The starting design is a 91-residue minibinder set against a thioesterase domain-containing protein from the TACK group of archaea, which it meets with both strands and helices. All structures and binding effects described here are computed, not measured.

Target sequence: MHFSRYSIWIDRAIQDLFRKIGLEFLSDGSLRRVEGGEVIAFAIGEYWTRIDRSSKLGDQLEVTVHPHEVRTRVVVFEGSVVDVADNATVAHGRITMIHIDPATGRSKEMPNWLVELLSR

Starting binder sequence: ARIIEVDDDDPNVSRYILRVDEDDDEELAREAKEMAEEYPEEAEEALKAFKKNARFRFSPDDGDGRYEFRFFVVFNNWAAFRLLLLLLALL

Predicted starting complex, target first:
């Protein structure tokens, strides 16, 4: 069963996006700005992936991710997987991430600097 | 899968190219084992979510897609979510 591979690849691209905008992962899977500051924790709320076709050995796939929607407590990432050979869509999906207080598990507003970095 | 990294100048886009290779299932199994050892509580949470979420929906969309998967499970951290994805890949 290969369906969740695309989700794994999209998830990696999300991790890379957070690193690109200046965050680092802590040992418990939460984030922090590399220059320091408050801990940023996300719950994963809704996730969906649509798969249009299977991939085969040797395929080259382009994986892209961007913030699809950024709100004060929520960011939705959209990812796609495209076959480089014919530019056809292989998979497409969205992952909803909810900023939480790790101590209580309740949602809370993201810091303004994070919303600004994600809203470009 | 072997990653051939391609960066994008857009600060809000992450992009990379990978090549599908023959040992993907063995790589996923190894990653799942390593993550479960590093994050044992998250592994238990992922397994519980996998068993609890009998509402996995496998349906074609109206746009001629083959499968759509939706989860409505809240994970308190990213490691538990990634472990769920790895468990699903090993079915």
């Amino acid at each position: 069963m290969h369906f969740s591979r695309y989700s794994i690849w999209i998830d990696r691209a999300i991790q890379d996006l957070f690193r690109k905008i200046g965050l680092e992962f802590l040992s418990d899977g939460s984030l922090r700005r590399v220059e320091g500051g408050e801990v940023i924790a996300f719950a994963i709320g809704e996730y969906w992936t649509r798969i249009d076709r299977s991939s085969k050995l040797g395929d080259q796939l382009e994986v892209t991710v961007h913030p699809h929607e950024v709100r004060t407590r929520v960011v939705v990432f959209e990812g796609s997987v495209v076959d480089v050979a014919d530019n056809a869509t292989v998979a497409h999906g969205r992952i909803t991430m909810i900023h939480i207080d790790p101590a209580t598990g309740r949602s809370k507003e993201m810091p303004n600097w994070l919303v600004e970095l994600l809203s470009r | 899968a072997r990653i051939i990294e391609v960066d994008d100048d857009d600060p809000n886009v992450s992009r990379y190219i990978l090549r599908v290779d023959e040992d993907d299932d063995e790589e996923l199994a190894r990653e799942a084992k390593e993550m479960a050892e590093e994050y044992p509580e998250e592994a238990e949470e992922a397994l519980k979510a996998f068993k609890k979420n009998a509402r996995f929906r496998f349906s074609p969309d109206d746009g001629d897609g083959r499968y759509e998967f939706r989860f409505f499970v809240v994970f308190n951290n990213w490691a538990a979510f990634r472990l769920l994805l790895l468990l699903l890949a090993l079915l």

The binder's second strand pairs with the target's backbone from Gly58 to Val65, and its fourth strand pairs with the stretch from Tyr47 to Ile51. Its third helix lies along the target helix bearing Ser4, Ile8 and Asp11, with binder Trp78 nestled among target Ile14, Phe18, Phe25, Leu31 and Met97. Each variant below is built on, and compared with, the best binder so far, called the working design.

V13T/R19Q/D61S alters binder Val13, whose backbone hydrogen-bonds to target Lys20; Arg19, which rests against target Gly58 and Gln60; and Asp61, a loop residue with no lasting contact. With these substitutions, the binder's predicted hold on the target stays about the same. Thr13 and Gln19 keep their predecessors' partners, and Ser61 finds none. A backbone bond can survive a change of side chain, which probably explains the tolerance at 13.

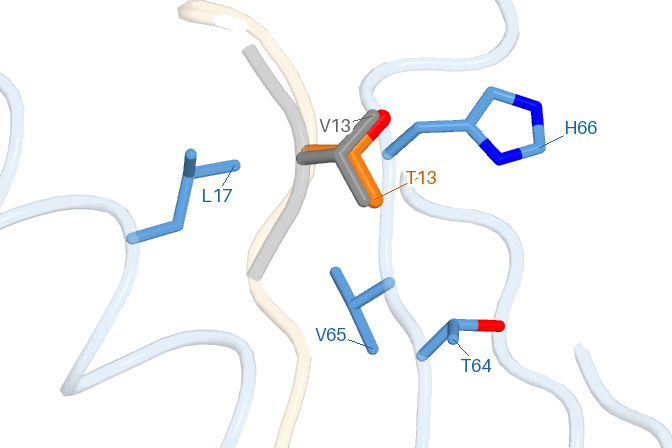
V13T near target Leu17, Thr64, Val65 and His66, with the old side chain gray, the new one orange and target residues blue. In every panel, a dashed line is a polar contact in that particular model; only those that persist from model to model count as bonds in the text.

In Y16L/D61L/N77E, the main interface residue replaced is Tyr16, on the second strand, which hydrogen-bonds to the backbone of target Trp9 and touches Arg12, Ala13 and Val63. Binder Asp61 is free, and Asn77 grazes target Asp28 and Phe42. In short, binding is predicted to be worse. Leu16 keeps the strand pairing but touches only target Ala13 and Asp16, the new Leu61 meets target Arg50, and Glu77 has no partner. Binder Ile17, Leu18 and Glu22 also shed contacts, so looser seating along this strand may be responsible, though no single substitution can be blamed.

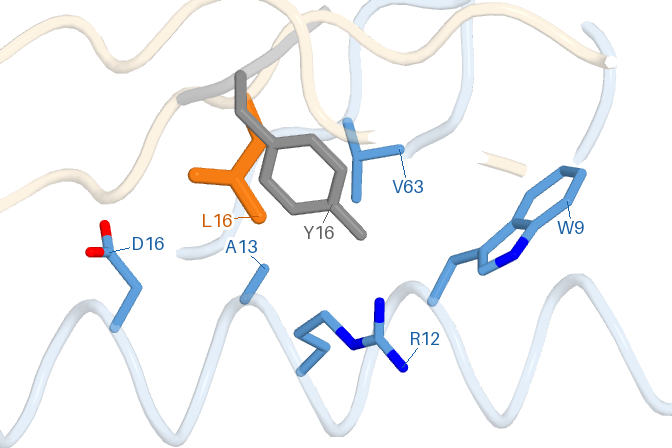
Y16L with target Trp9, Arg12, Ala13, Asp16 and Val63.

E22D/D61S/F81Y changes Glu22, beside target Leu57, the free Asp61, and Phe81, which the third helix presses against target Ile44, Tyr47 and Ile95. The computed verdict is no real difference. The shorter Asp22 only brushes Leu57, while Tyr81 exchanges Ile95 for target Asp11. The site appears to accept either aromatic ring.

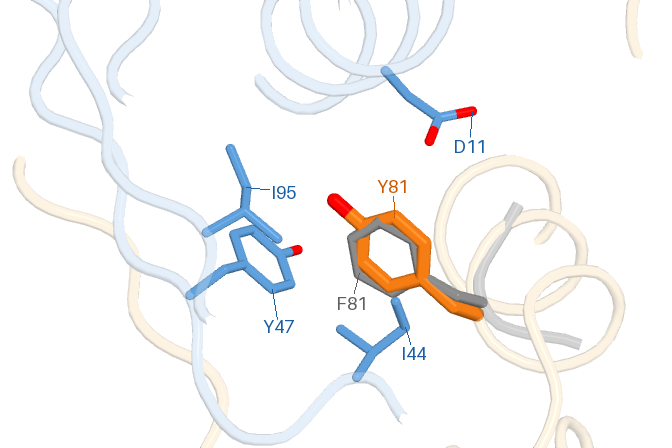
F81Y with target Asp11, Ile44, Tyr47 and Ile95.

R19T/L86P replaces Arg19, next to target Gly58 and Gln60, and Leu86, which leans on target Ile8. For this variant, predicted binding persists essentially unchanged. Thr19 retains only Gly58, and Pro86 scarcely reaches Ile8. Proline usually disrupts a helix, but may cost little this close to the chain's end.

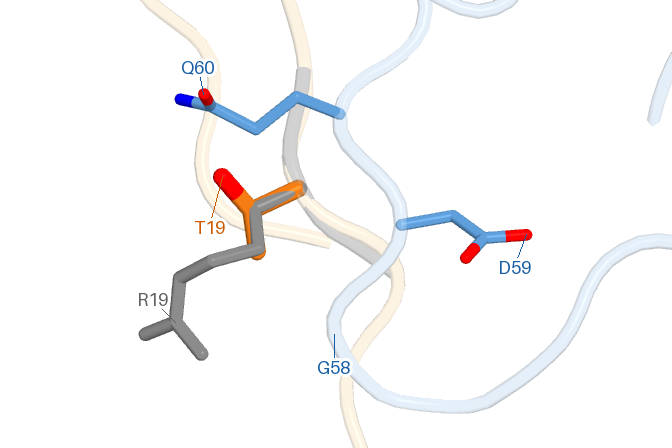
R19T with target Gly58, Asp59 and Gln60.

S14A/L18P falls within the second strand. Ser14 hydrogen-bonds to the backbone of target Ala13, touches Leu17 and pairs with Val65; Leu18 touches target Trp9 and pairs with Leu61. Once both substitutions are present, the modelled hold loosens. Ala14 loses the bond to Ala13 but stays paired, whereas Pro18 keeps side-chain contacts but no longer pairs with Leu61. Proline lacks the amide hydrogen needed for strand pairing, making it the likelier cause, although it is not tested alone.

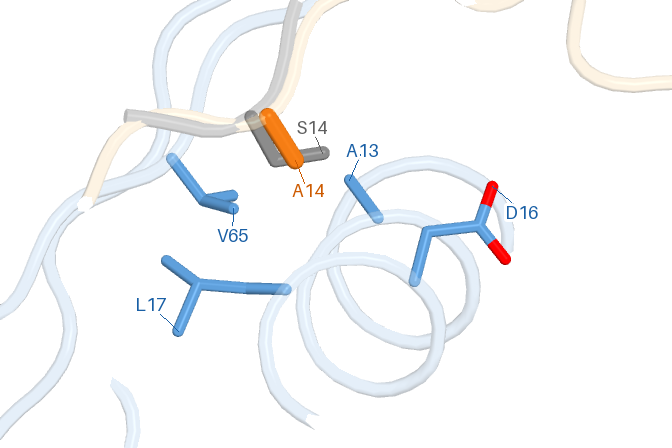
S14A with target Ala13, Asp16, Leu17 and Val65.

V13T/Y16F revisits Val13, backbone-bonded to target Lys20, and removes the hydroxyl of Tyr16, which bonds to target Trp9. The upshot is likely no change in predicted binding. Thr13 keeps its bond, and Phe16 lies against target Trp9, Arg12, Ala13 and Val63, suggesting that the hydroxyl is dispensable.

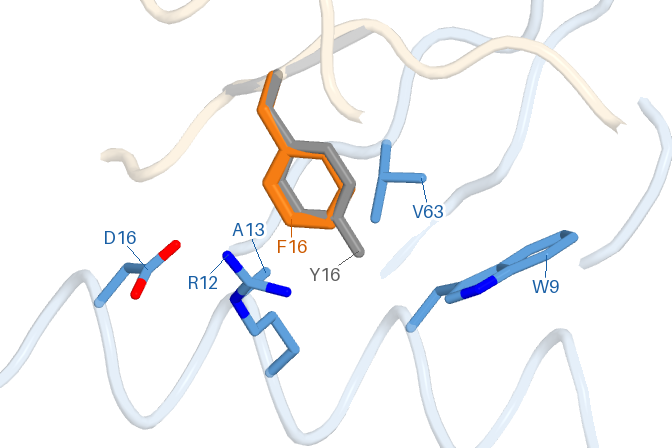
Y16F with target Trp9, Arg12, Ala13, Asp16 and Val63.

D10S/I17T/E68D involves Asp10, whose backbone bonds to target Lys20; Ile17, against target Glu62 and Val84; and Glu68, which skims target Trp48, Thr49 and Arg50. The prediction is no appreciable difference. Ser10 preserves the bond, Thr17 largely withdraws from the target, and Asp68 forms a salt bridge with Arg50. The gain and loss may cancel, or both may be minor.

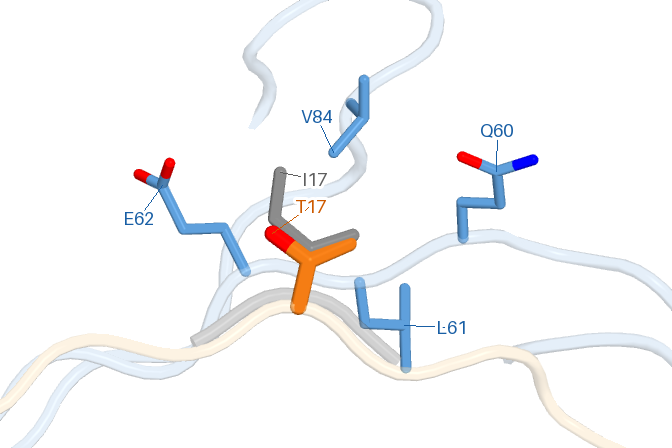
I17T with target Gln60, Leu61, Glu62 and Val84.

I4L/D24E modifies Ile4, in marginal contact with target Gln60, and Asp24, which forms a salt bridge from the first helix to target Arg5. Binding is expected to stay much as it is. Leu4 settles against Gln60, and the longer Glu24 gives up the salt bridge but still touches Arg5 and hydrogen-bonds to target Trp9.

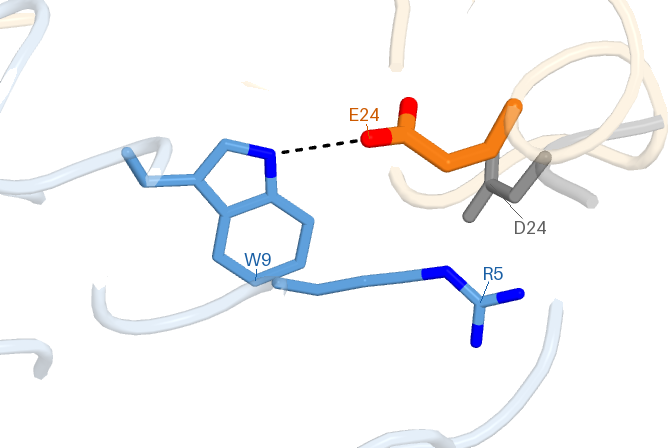
D24E with target Arg5 and Trp9.

D24E/E68K again lengthens the partner of target Arg5, and reverses the charge of Glu68, at the fringe of target Trp48 and Arg50. With this pair in place, the predicted hold is maintained. Glu24 touches Arg5 without a salt bridge, and Lys68 lies along Trp48. Neither the bridge at 24 nor the charge at 68 seems decisive.

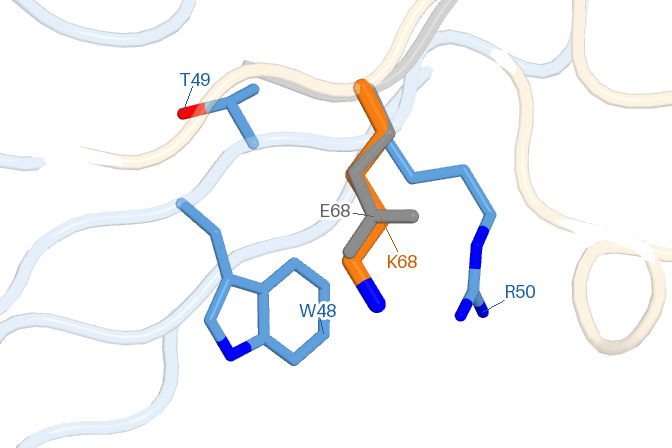
E68K with target Trp48, Thr49 and Arg50.

Y16L/A79R/A89I replaces Tyr16, bonded to target Trp9, along with two alanines of the third helix. Ala79 has no stable partner, and Ala89 makes only a backbone bond to target Ser4. In brief, binding is predicted to be better, and this variant becomes the working design. Arg79 reaches a target loop, hydrogen-bonding to the backbone of Ser27 and lying against Asp28, while Ile89 covers target Ser4, Arg5 and Ile8. Leu16 again touches target Ala13 and Asp16. Since Y16L also appears in a variant predicted to be worse, the longer helix side chains are the more plausible source of the gain, though neither is isolated.

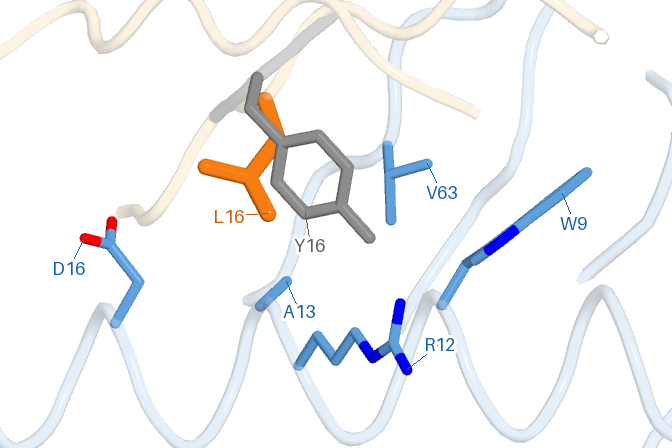
Y16L with target Trp9, Arg12, Ala13, Asp16 and Val63.

V13W/L18Y/F71M alters Val13, near target Lys20; Leu18, against target Trp9, Leu61 and Val63; and Phe71, which both pairs with and rests on target Tyr47. The computed result is no real difference. Trp13 adds contacts with target Thr64 and His66, while Tyr18 and Met71 lose side-chain contact with Leu61 and Tyr47, respectively. All three keep their backbone bonds, which may matter more.

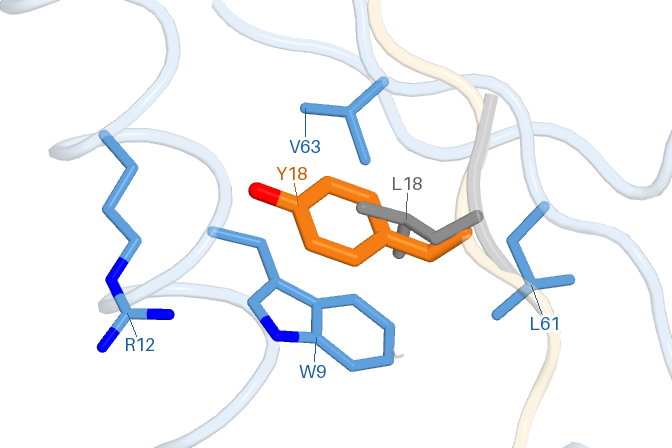
L18Y with target Trp9, Arg12, Leu61 and Val63.

N12T/R66L changes two loop residues: Asn12, hydrogen-bonded to the backbone of target Arg120, and Arg66, which touches target Asp52 but sits near the like-charged Arg50. For this variant, modelled binding probably remains level. Thr12 loses the bond but touches target Pro67 and Arg120. Leu66 removes the charge conflict, pairs with target Ile51 and touches Asp52 and Arg53. The contacts do not explain why these apparent gains bring no benefit.

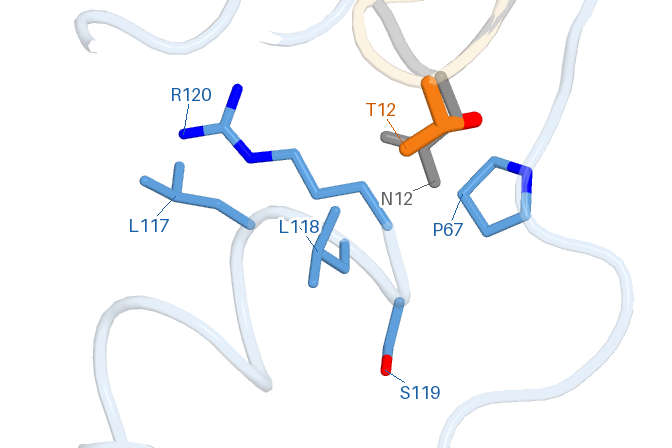
N12T with target Pro67, Leu117, Leu118, Ser119 and Arg120.

F69M/F71D/F75I removes three rings in and just beyond the fourth strand, which lie on target Phe3, Tyr47 and Ile44, respectively. Without them, the predicted hold stays about the same. Met69 touches Phe3 and Tyr47, Asp71 hydrogen-bonds to Tyr47, and Ile75 still meets Ile44. Every backbone pairing survives, suggesting that this edge depends more on the main chain than on aromatic side chains.

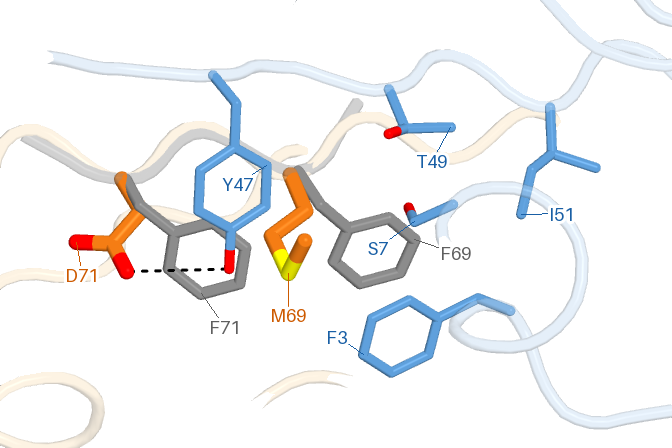
F69M and F71D with target Phe3, Ser7, Tyr47, Thr49 and Ile51.

A1G/L85W trims Ala1, which touches target Trp9, and enlarges Leu85, which lies against target Ser7 and Ile8 and bonds to Ser4 through its backbone. The short answer is no expected change in binding. Gly1 nearly loses contact. Trp85 spreads onto target Ser4 and Tyr47, but binder Ile89 loses Ser4 and Arg5, so the larger ring may merely redistribute contact.

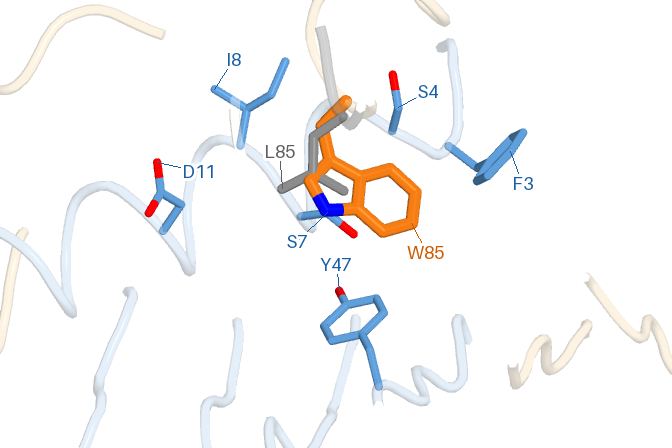
L85W with target Phe3, Ser4, Ser7, Ile8, Asp11 and Tyr47.

S14F/K51R replaces Ser14, which now hydrogen-bonds to target Ala13 and Asp16 and touches Leu17, and Lys51, a second-helix residue without a steady partner. The prediction is better binding, and the variant becomes the working design. Phe14 forfeits the side-chain hydrogen bonds but lies across Ala13, Asp16 and Leu17, still paired with target Val65. Binder Leu16 shifts onto target Val63. Because Arg51 also has no steady contact, the gain plausibly comes from the ring covering a partly nonpolar patch, although the two substitutions are not separated.

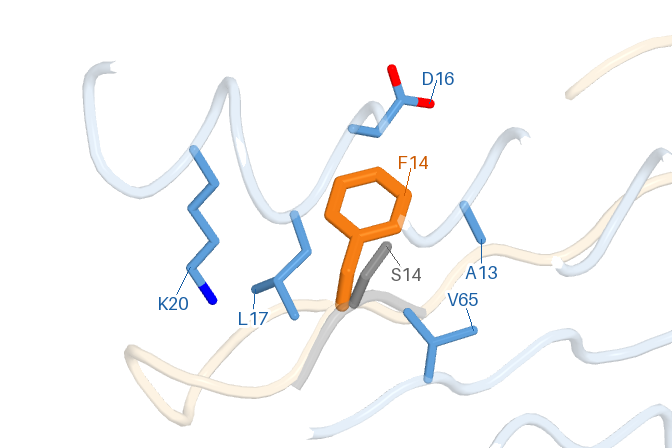
S14F with target Ala13, Asp16, Leu17, Lys20 and Val65.

R82H/L86Q changes two third-helix residues: Arg82, now hydrogen-bonded to target Gln15, and Leu86, against target Ile8. For this variant, predicted binding deteriorates. His82 keeps the Gln15 bond and adds one to target Asp11, while Gln86 only grazes target Ile8 and Arg12. Pro86 gives up Ile8 without a predicted penalty, so that lost contact is not a sufficient explanation. Losing arginine's charge near Asp11, or placing a polar group beside Ile8, may contribute.

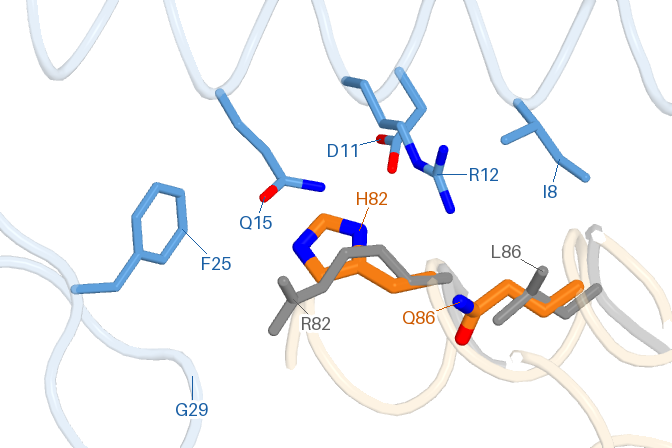
R82H and L86Q with target Ile8, Asp11, Arg12, Gln15, Phe25 and Gly29.

The best design overall carries S14F/Y16L/K51R/A79R/A89I. It is predicted to bind far better than the starting design, and its interface is modelled with confidence.

Final binder sequence: ARIIEVDDDDPNVFRLILRVDEDDDEELAREAKEMAEEYPEEAEEALKAFRKNARFRFSPDDGDGRYEFRFFVVFNNWRAFRLLLLLLILL

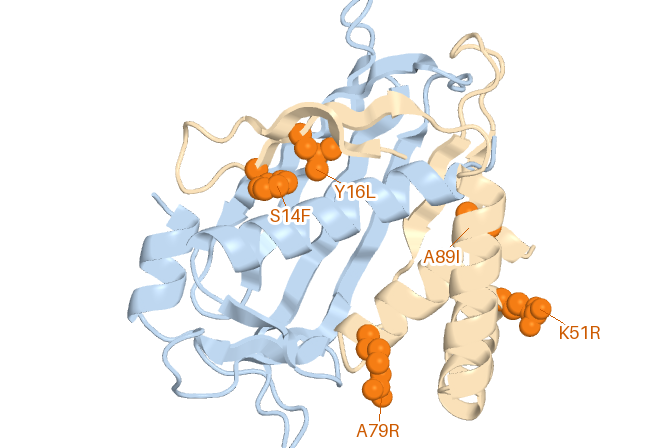
The final complex, with the target pale blue, the binder pale orange and side chains that differ from the start as orange spheres.

For this target, the predictions favor a binder that pairs with both strand edges, through binder positions 14 to 20 and 67 to 75. Many side chains are tolerated there while the pairing holds, but proline at 18 is best avoided. Position 14 appears to suit a large nonpolar ring over target Ala13 and Leu17, and position 16 can do without tyrosine.

On the third helix, the favored design has a long hydrogen-bond donor at 79 reaching target Ser27, an aromatic ring at 81 beside target Ile44 and Tyr47, and nonpolar side chains at 85, 86 and 89 around target Ile8. Binder Trp78 occupies a hydrophobic pocket, though it is never varied. Arg82 and Leu86 are better retained than replaced together with histidine and glutamine, and the Y16L/D61L/N77E combination is also disfavored. Rearranging peripheral salt bridges or adding loop contacts brings little predicted benefit.